Substitutions at the interface between a nanobody and a bacterial lysozyme

The starting design is a 113-residue nanobody that lies against a helical surface of a lysozyme from Pseudomonadota, touching it with all three complementarity-determining regions (CDRs) and part of its framework. All structures and binding outcomes described here are computed predictions, not measurements. Residues are numbered sequentially along each chain, not by an antibody scheme.

Target sequence: MDWPINQAGVELLKQWEGCRLTAYQDIVGVWTIGWGRTTDVQEGDTCTQEQADEWLREELVGFRDAVLKACTKPPTPNELSALTVFAYNVGVRAMTQSTALRRHNNGDPEGCIEAMKWFNMAGGRVVKGLIARRHAEAVLYQA

Starting design: DVQLVESGGGLVQPGGSLRLSCAASESLASIFVVAWYRQGPGEQRELVAVILGGGGAAYADSVKGRFTISRDNAKNMVYLLMSNLRPEDTAVYYCNRGLKEPWGQGTQVTVSS

The predicted pose of the binder on its target:
């Protein structure tokens, strides 16, 4: 499979995103399958791992393209992959408006990863899993 | 599912060193991110260090320069080498695959003069 980000980025993303091959309902009752697909999903649907990965690959193209467009300093493959995984979690708008991106664009990689670590909240509270995720993304960025 | 089990805790004096171990029940290579966390008395669990499958690592500011995380996929082990220990490092230490339930029992580290 031809991923739009490097293998380390894919592995990192899959660490925190869950994949199920049989449709399930999320906490608000939305039918979900694969790495989080909700389009045309109903009870009893199944997929293969390969199909789930192809859906994820297609979604990641959009995130990678948005990140690359926002980078005025050309990113390395590791930098692009880390920022894409970051944008996948926090959203493209949040990433493109972030101090992290500005610092990347200003040639300040240490400042970039520090600002990425500021994104550790969901629903108005600090989420410990996001702290670990931000540190892992920072490692990939500077790898 | 691969289980991670902590060991190697103990009582040490300030300035001392200790190496914690995190044993994977099956192939550690299947777990791309492993992290060490700690929880002190009456405190919230906090990140200490993280290591990726390729060996890259990052640390919380409070332990940077004193702690070293490493992994040995062939032995299915992740280690946390703690040096220059301080009383505030006293905690139960846990290894985990990115703050996912369930947590292990942890291993107690006590730094006391």
């Amino acid at each position: 499979m031809d991923w739009p980000i490097n293998q380390a980025g894919v592995e990192l993303l899959k660490q925190w995103e869950g994949c199920r091959l049989t449709a399930y309902q999320d906490i608000v009752g939305v039918w979900t399958i694969g790495w989080g697909r909700t389009t045309d999903v109903q009870e009893g649907d199944t997929c293969t791992q390969e199909q789930a990965d192809e859906w994820l690959r297609e979604e990641l193209v959009g995130f990678r393209d948005a990140v690359l467009k926002a980078c005025t300093k050309p990113p390395t493959p590791n930098e692009l992959s880390a920022l894409t995984v970051f944008a996948y979690n926090v959203g493209v708008r949040a990433m493109t408006q972030s101090t992290a991106l500005r610092r990347h664009n200003n040639g300040d990689p240490e400042g970039c990863i520090e600002a990425m670590k500021w994104f550790n909240m969901a629903g108005g509270r600090v989420v410990k899993g996001l702290i670990a995720r931000r540190h892992a993304e920072a490692v990939l960025y500077q790898a | 599912d691969v289980q991670l089990v902590e060991s190697g805790g103990g009582l040490v004096q300030p300035g001392g060193s200790l190496r914690l171990s995190c044993a994977a029940s099956e192939s550690l290579a299947s777990i791309f991110v492993v992290a060490w966390y700690r929880q002190g008395p009456g405190e919230q669990r906090e990140l200490v260090a993280v290591i990726l499958g390729g060996g890259g690592a990052a640390y919380a500011d409070s332990v940077k320069g004193r702690f070293t995380i490493s992994r040995d996929n062939a032995k299915n082990m992740v280690y946390l080498l703690m040096s220059n220990l301080r009383p505030e490092d006293t905690a139960v230490y846990y290894c985990n695959r990115g703050l996912k339930e369930p947590w292990g029992q942890g291993t107690q580290v006590t730094v006391s003069s």

In CDR1, the binder's F32 rests against target residues A8, E11 and L12, and V33 against Q15, W16 and A136. Both hydrogen bond through their backbones to target Q15. In CDR2, V50 and A58 meet target H135, while L52 covers target A136, V139 and L140. In CDR3, the backbones of R97 and G98 bond to target Q15 and W16 respectively, and L99 lies against target K128 and G129. From the framework, Q44 hydrogen bonds to target K128, and L47 sits on target I131, A132 and H135. Each design is built on the best so far, called the reference, and compared with it.

When Y59F is introduced into CDR2, the complex with the target is predicted to be tighter. The substitution removes a hydroxyl and keeps the aromatic ring. Either residue only grazes target H135, so the contacts do not explain the gain. Y59F is carried forward in the new reference.

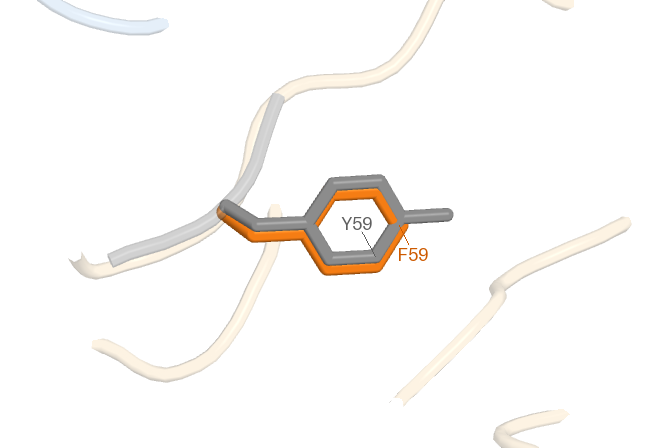
Y59F is shown with the old side chain gray and the new one orange; target residues, blue in the close-ups, are too distant to be drawn here. The close-ups each come from a single predicted structure, whose polar contacts are dashed; the discussion ignores those that don't recur across predictions.

The G56T/F59M variant is expected to leave the binder far less able to bind the target. In CDR2, threonine presses on target V139 and A143 where glycine merely brushed V139, and methionine makes no lasting contact. Binder V50 gains target A136, but L47 loses target A132 and A58 loses target H135. The packing seems to shift unfavorably, though neither substitution can be blamed alone. Neither is kept.

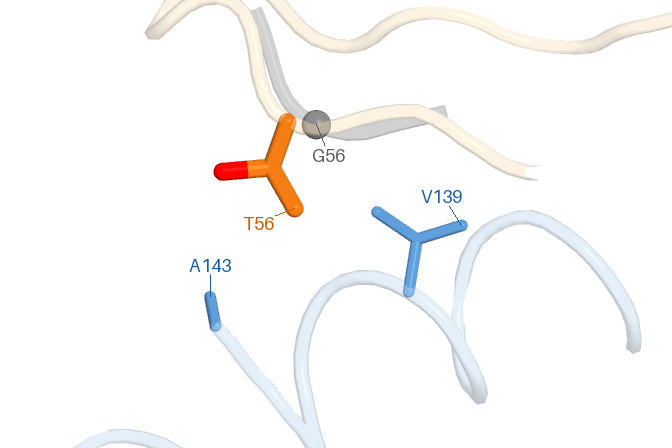
G56T is shown with target V139 and A143.

F32H, compared with the reference, is predicted to reduce affinity greatly. Histidine touches and hydrogen bonds to target E11 and has a backbone bond to Q15, but gives up phenylalanine's contacts with A8 and L12. Binder L99 also moves from target K128 to W16. The new polar bond probably cannot repay the lost nonpolar packing.

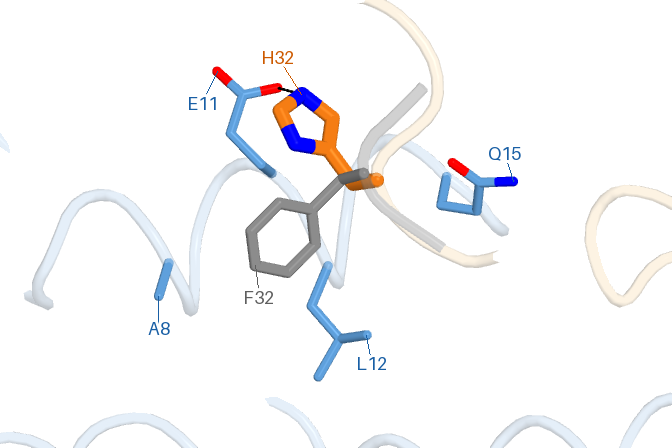
F32H is shown with target A8, E11, L12 and Q15.

With F32K in place, the modelled binder falls far short of the reference. Lysine might in principle pair with target E11, but no reliable bound arrangement emerges. A flexible, charged chain is presumably a poor replacement for a ring covering target A8 and L12.

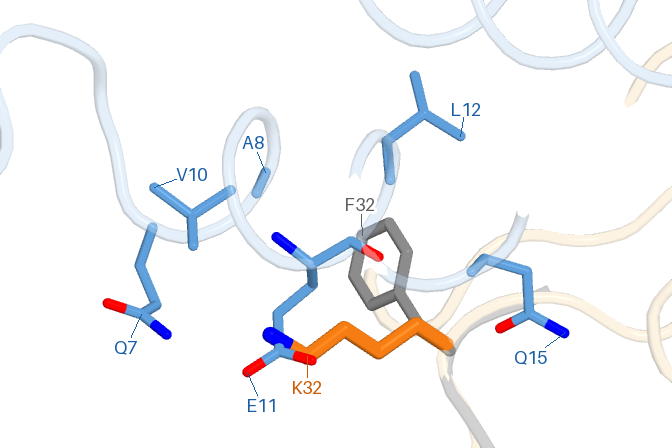
F32K is laid onto the reference pose, near target A8, E11, L12 and Q15.

When L52W is introduced, the predicted complex is much weaker. This CDR2 leucine lies against target A136 and V139, whereas the tryptophan variant cannot be placed with confidence. Both side chains are hydrophobic, which suggests that the size or shape of the indole is the difficulty.

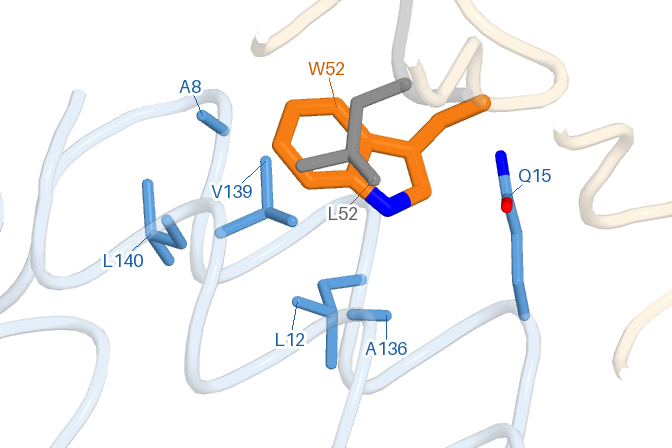
L52W is shown among target residues including A136, V139 and L140.

The F32R variant is expected to be far less able to bind the target. Arginine puts a positive charge where phenylalanine spans target A8, E11 and L12, and the binder's position becomes uncertain. As with lysine, a charge complementary to E11 seems no substitute for the aromatic ring.

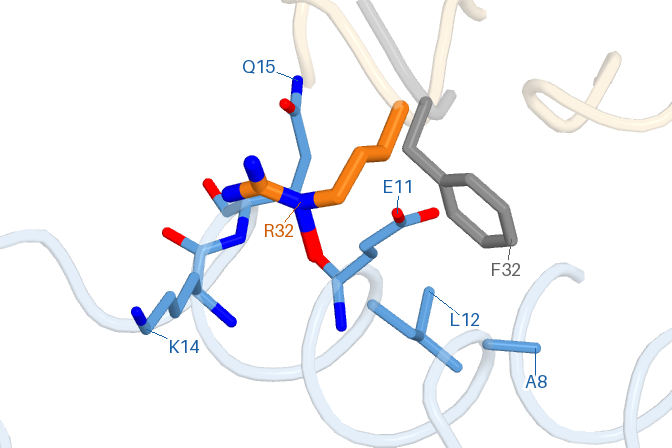
F32R is shown with target A8, E11, L12, K14 and Q15.

F32H/L52Y is predicted to lower affinity sharply relative to the reference. It alters both the CDR1 contact with target A8, E11 and L12 and the CDR2 contact with target A136 and V139, and yields no dependable pose. Since F32H is already very unfavorable alone, the design says little about the tyrosine.

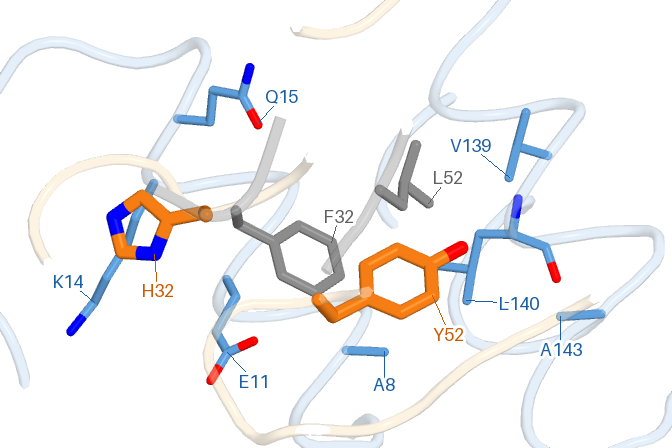
F32H/L52Y is shown with target residues including A8, E11, V139 and L140.

With V33L in CDR1, the binder is computed to underperform the reference by a wide margin. Leucine keeps valine's backbone bond to target Q15 and its packing against Q15 and W16, and also reaches A136. These contacts do not account for the loss, although the longer side chain may fit poorly in a space suited to valine.

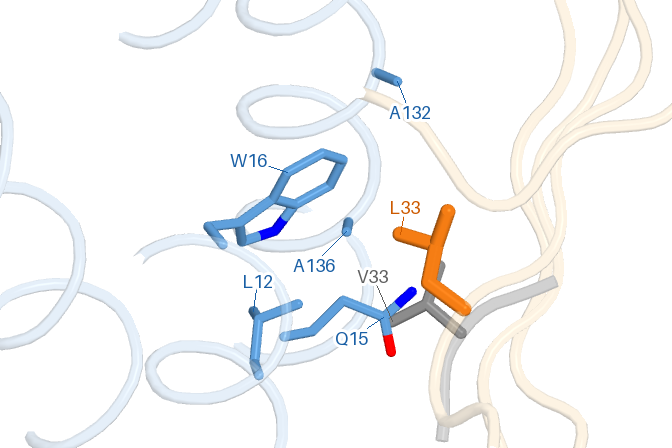
V33L is shown with target L12, Q15, W16, A132 and A136.

When F32S/L99V is introduced, the modelled complex is much weaker. Serine hydrogen bonds to target Q15 and the backbone of E11 but does not reach A8 or L12, and the neighboring binder V33 loses target W16. In CDR3, valine retains leucine's contacts with target K128 and G129. Lost CDR1 packing is the likelier cause, but the two substitutions are not tested separately.

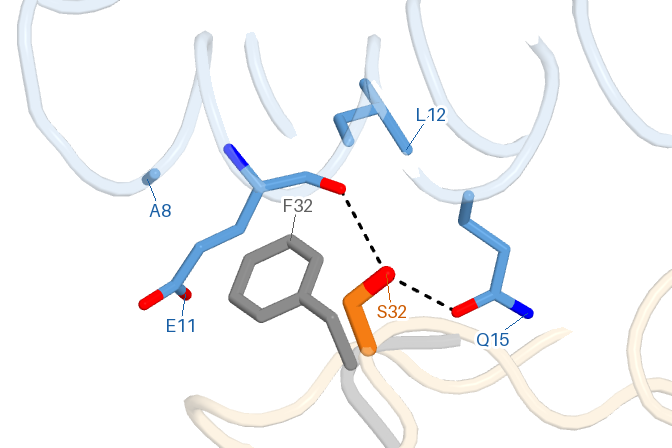
F32S is shown with target A8, E11, L12 and Q15.

The V33M/R97H variant is predicted to leave the binder less able to bind the target. Both positions keep their backbone bonds to target Q15. Methionine stays against target W16 but trades packing on Q15 for A136, while framework R45 comes to touch target K128. The result would fit a preference for a compact residue at position 33, though the histidine may also contribute.

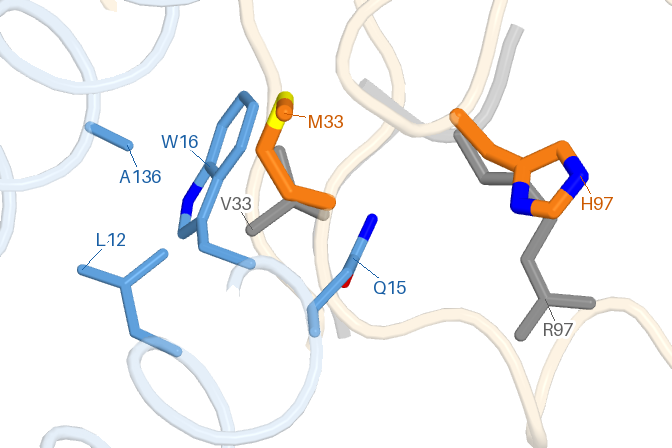
V33M/R97H is shown with target L12, Q15, W16 and A136.

F32Y, compared with the reference, is predicted to roughly preserve affinity. Tyrosine loses target A8 but still lies on E11 and L12, with a backbone bond to Q15. Set beside the histidine result, this suggests that a six-membered aromatic ring reaching target L12 is what matters. With no clear gain, the reference keeps F32.

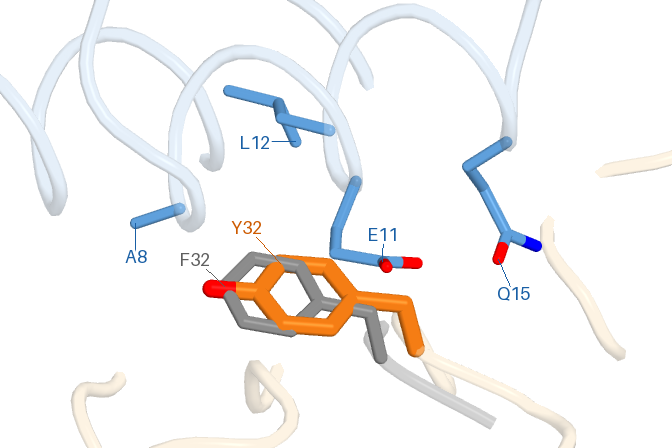
F32Y is shown with target A8, E11, L12 and Q15.

With G53L in place, the modelled binder approximately matches the reference. Neither glycine nor leucine at this CDR2 position makes sustained contact with the target, so the added hydrophobic surface apparently has nothing to engage. The substitution is not retained.

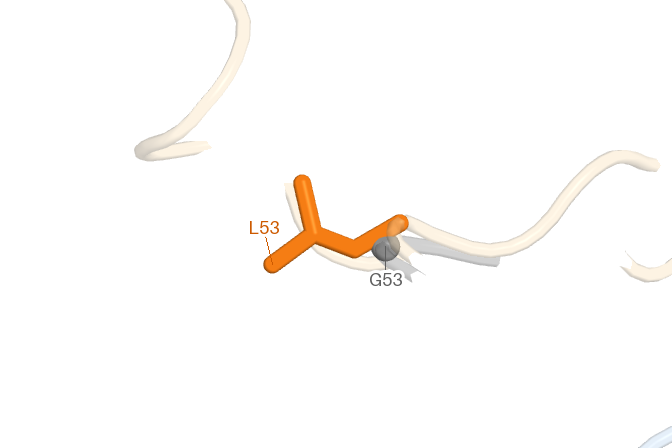
G53L is shown with no target residue near enough to draw.

When K100L is introduced into CDR3, the complex is predicted to be weaker. Lysine has no stable partner, whereas leucine settles against target K128 and G129. Binder R45 also reaches K128, and binder L99 exchanges that residue for target W16. The new leucine may displace its neighbor, a reminder that added contacts need not improve an interface. K100 stays.

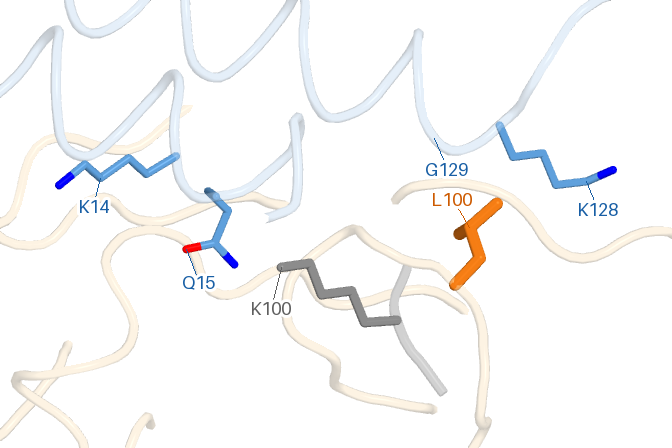
K100L is shown with target K14, Q15, K128 and G129.

The G56M/G98F variant is expected to be far less able to bind the target. In the reference, G56 skims target V139 and the backbone of G98 bonds to target W16. With both glycines replaced, no trustworthy pose is found. Glycine permits close approach and unusual backbone angles, and a large side chain at either position could remove those advantages.

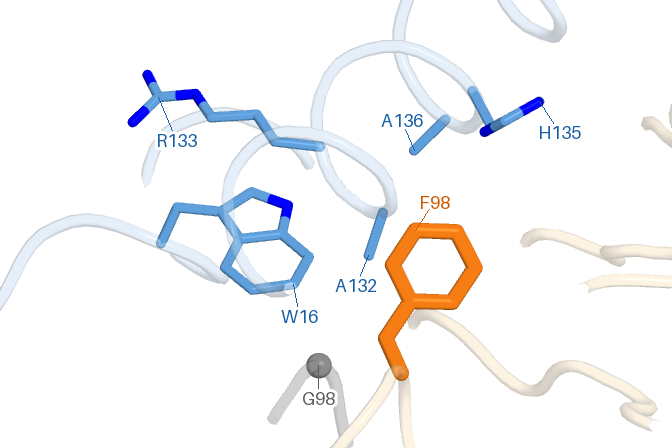
G98F is shown with target W16, A132, R133, H135 and A136.

R97K, compared with the reference, is predicted to enhance affinity. Lysine retains the positive charge and the backbone bond to target Q15, and the contact changes lie elsewhere: framework Y37 gains a hydrogen bond to the backbone of target K128, and binder L99 shifts from target K128 to W16. The slimmer side chain may let CDR3 and the nearby framework settle more favorably. R97K joins Y59F in the reference.

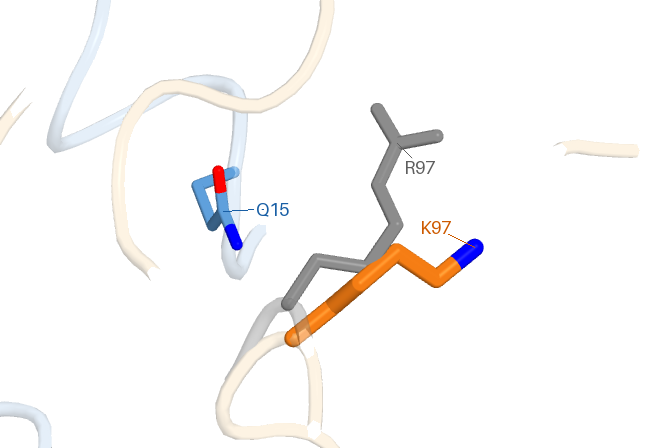
R97K is shown with target Q15.

With L52Y/F59P in place, the binder is computed to fall far below the new reference. L52 ordinarily lies on target A136 and V139, and F59 lightly touches target H135, but the variant has no well-defined placement. Tyrosine may be too bulky, as tryptophan seems to be, or proline may distort the backbone of CDR2.

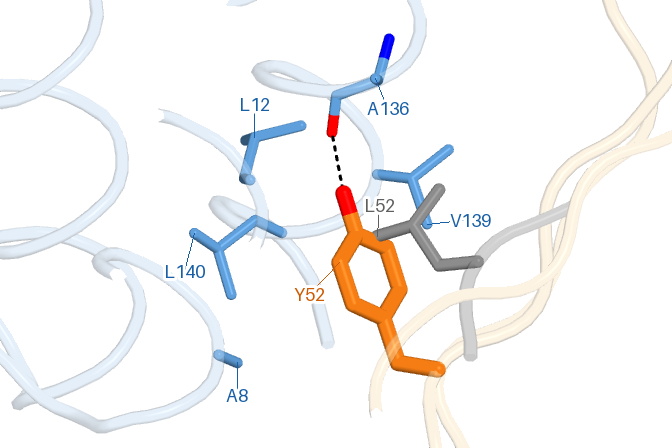
L52Y is shown with target A8, L12, A136, V139 and L140.

When V50W is introduced, the predicted complex is much weaker. This CDR2 valine sits against target A132 and H135, and with tryptophan the binding geometry becomes uncertain. There is probably too little room against the helix for so large a ring, and V50 is retained.

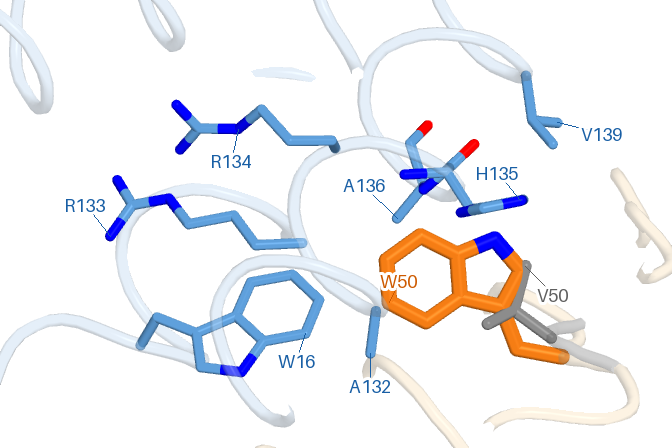
V50W is laid onto the reference pose, near target residues including W16, A132, H135 and A136.

The A58S/L99D variant is predicted to leave the binder better able to bind the target. In CDR2, serine keeps alanine's contact with target H135 and adds a hydrogen bond to it. In CDR3, where leucine lay on target W16, aspartate rests against target K128 and G129 and bonds to the G129 backbone, its negative charge plausibly suiting the nearby lysine. Binder Q44 gains a hydrogen bond to target K128, and binder K100 gains one to the backbone of target Q15. Against this, the bond from binder Y37 is lost, and binder K64 approaches the like-charged target K117. The polar gains seem to outweigh these costs, though neither substitution can be credited alone. Both are kept.

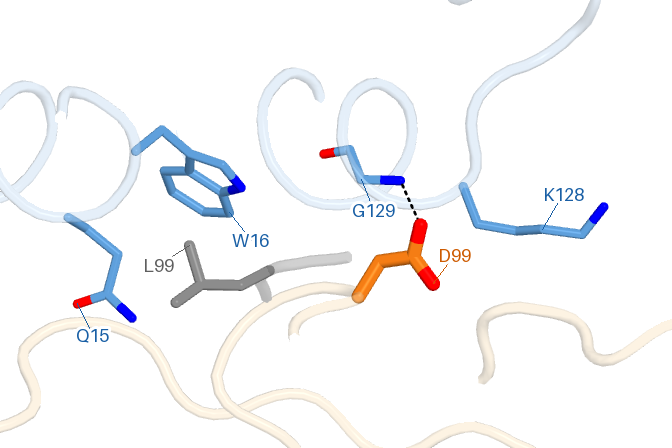
L99D is shown with target Q15, W16, K128 and G129.

The best design overall is A58S/Y59F/R97K/L99D. It is predicted to bind far better than the starting design, and its interface is modelled with confidence.

Final design: DVQLVESGGGLVQPGGSLRLSCAASESLASIFVVAWYRQGPGEQRELVAVILGGGGASFADSVKGRFTISRDNAKNMVYLLMSNLRPEDTAVYYCNKGDKEPWGQGTQVTVSS

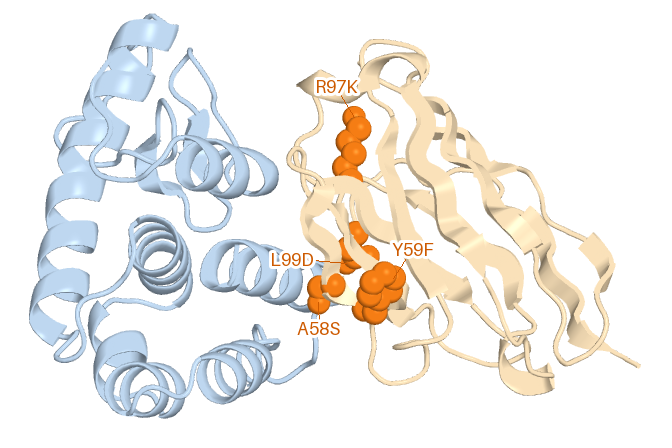
The whole final complex is shown with the target pale blue, the binder pale orange and the side chains that differ from the start as orange spheres.

Against this lysozyme, the predictions favor closely fitted nonpolar side chains supported by hydrogen bonds. Binder position 32 calls for phenylalanine or tyrosine over target E11 and L12. Valine is preferred at position 33, against target Q15 and W16, while the aliphatic L47, V50 and L52 cover the target helix from I131 to V139. Backbone bonds from binder positions 32, 33, 97 and 98 hold target Q15 and W16. Around these, the predictions favor phenylalanine at 59, lysine at 97 and, as a pair, serine at 58 beside target H135 and aspartate at 99 beside target K128 and G129.

The predictions disfavor histidine or a positive charge at binder position 32, longer chains at 33, tryptophan at 50 or 52, and leucine at 100. The glycines at 56 and 98 are also best left in place, although that evidence comes only from paired substitutions.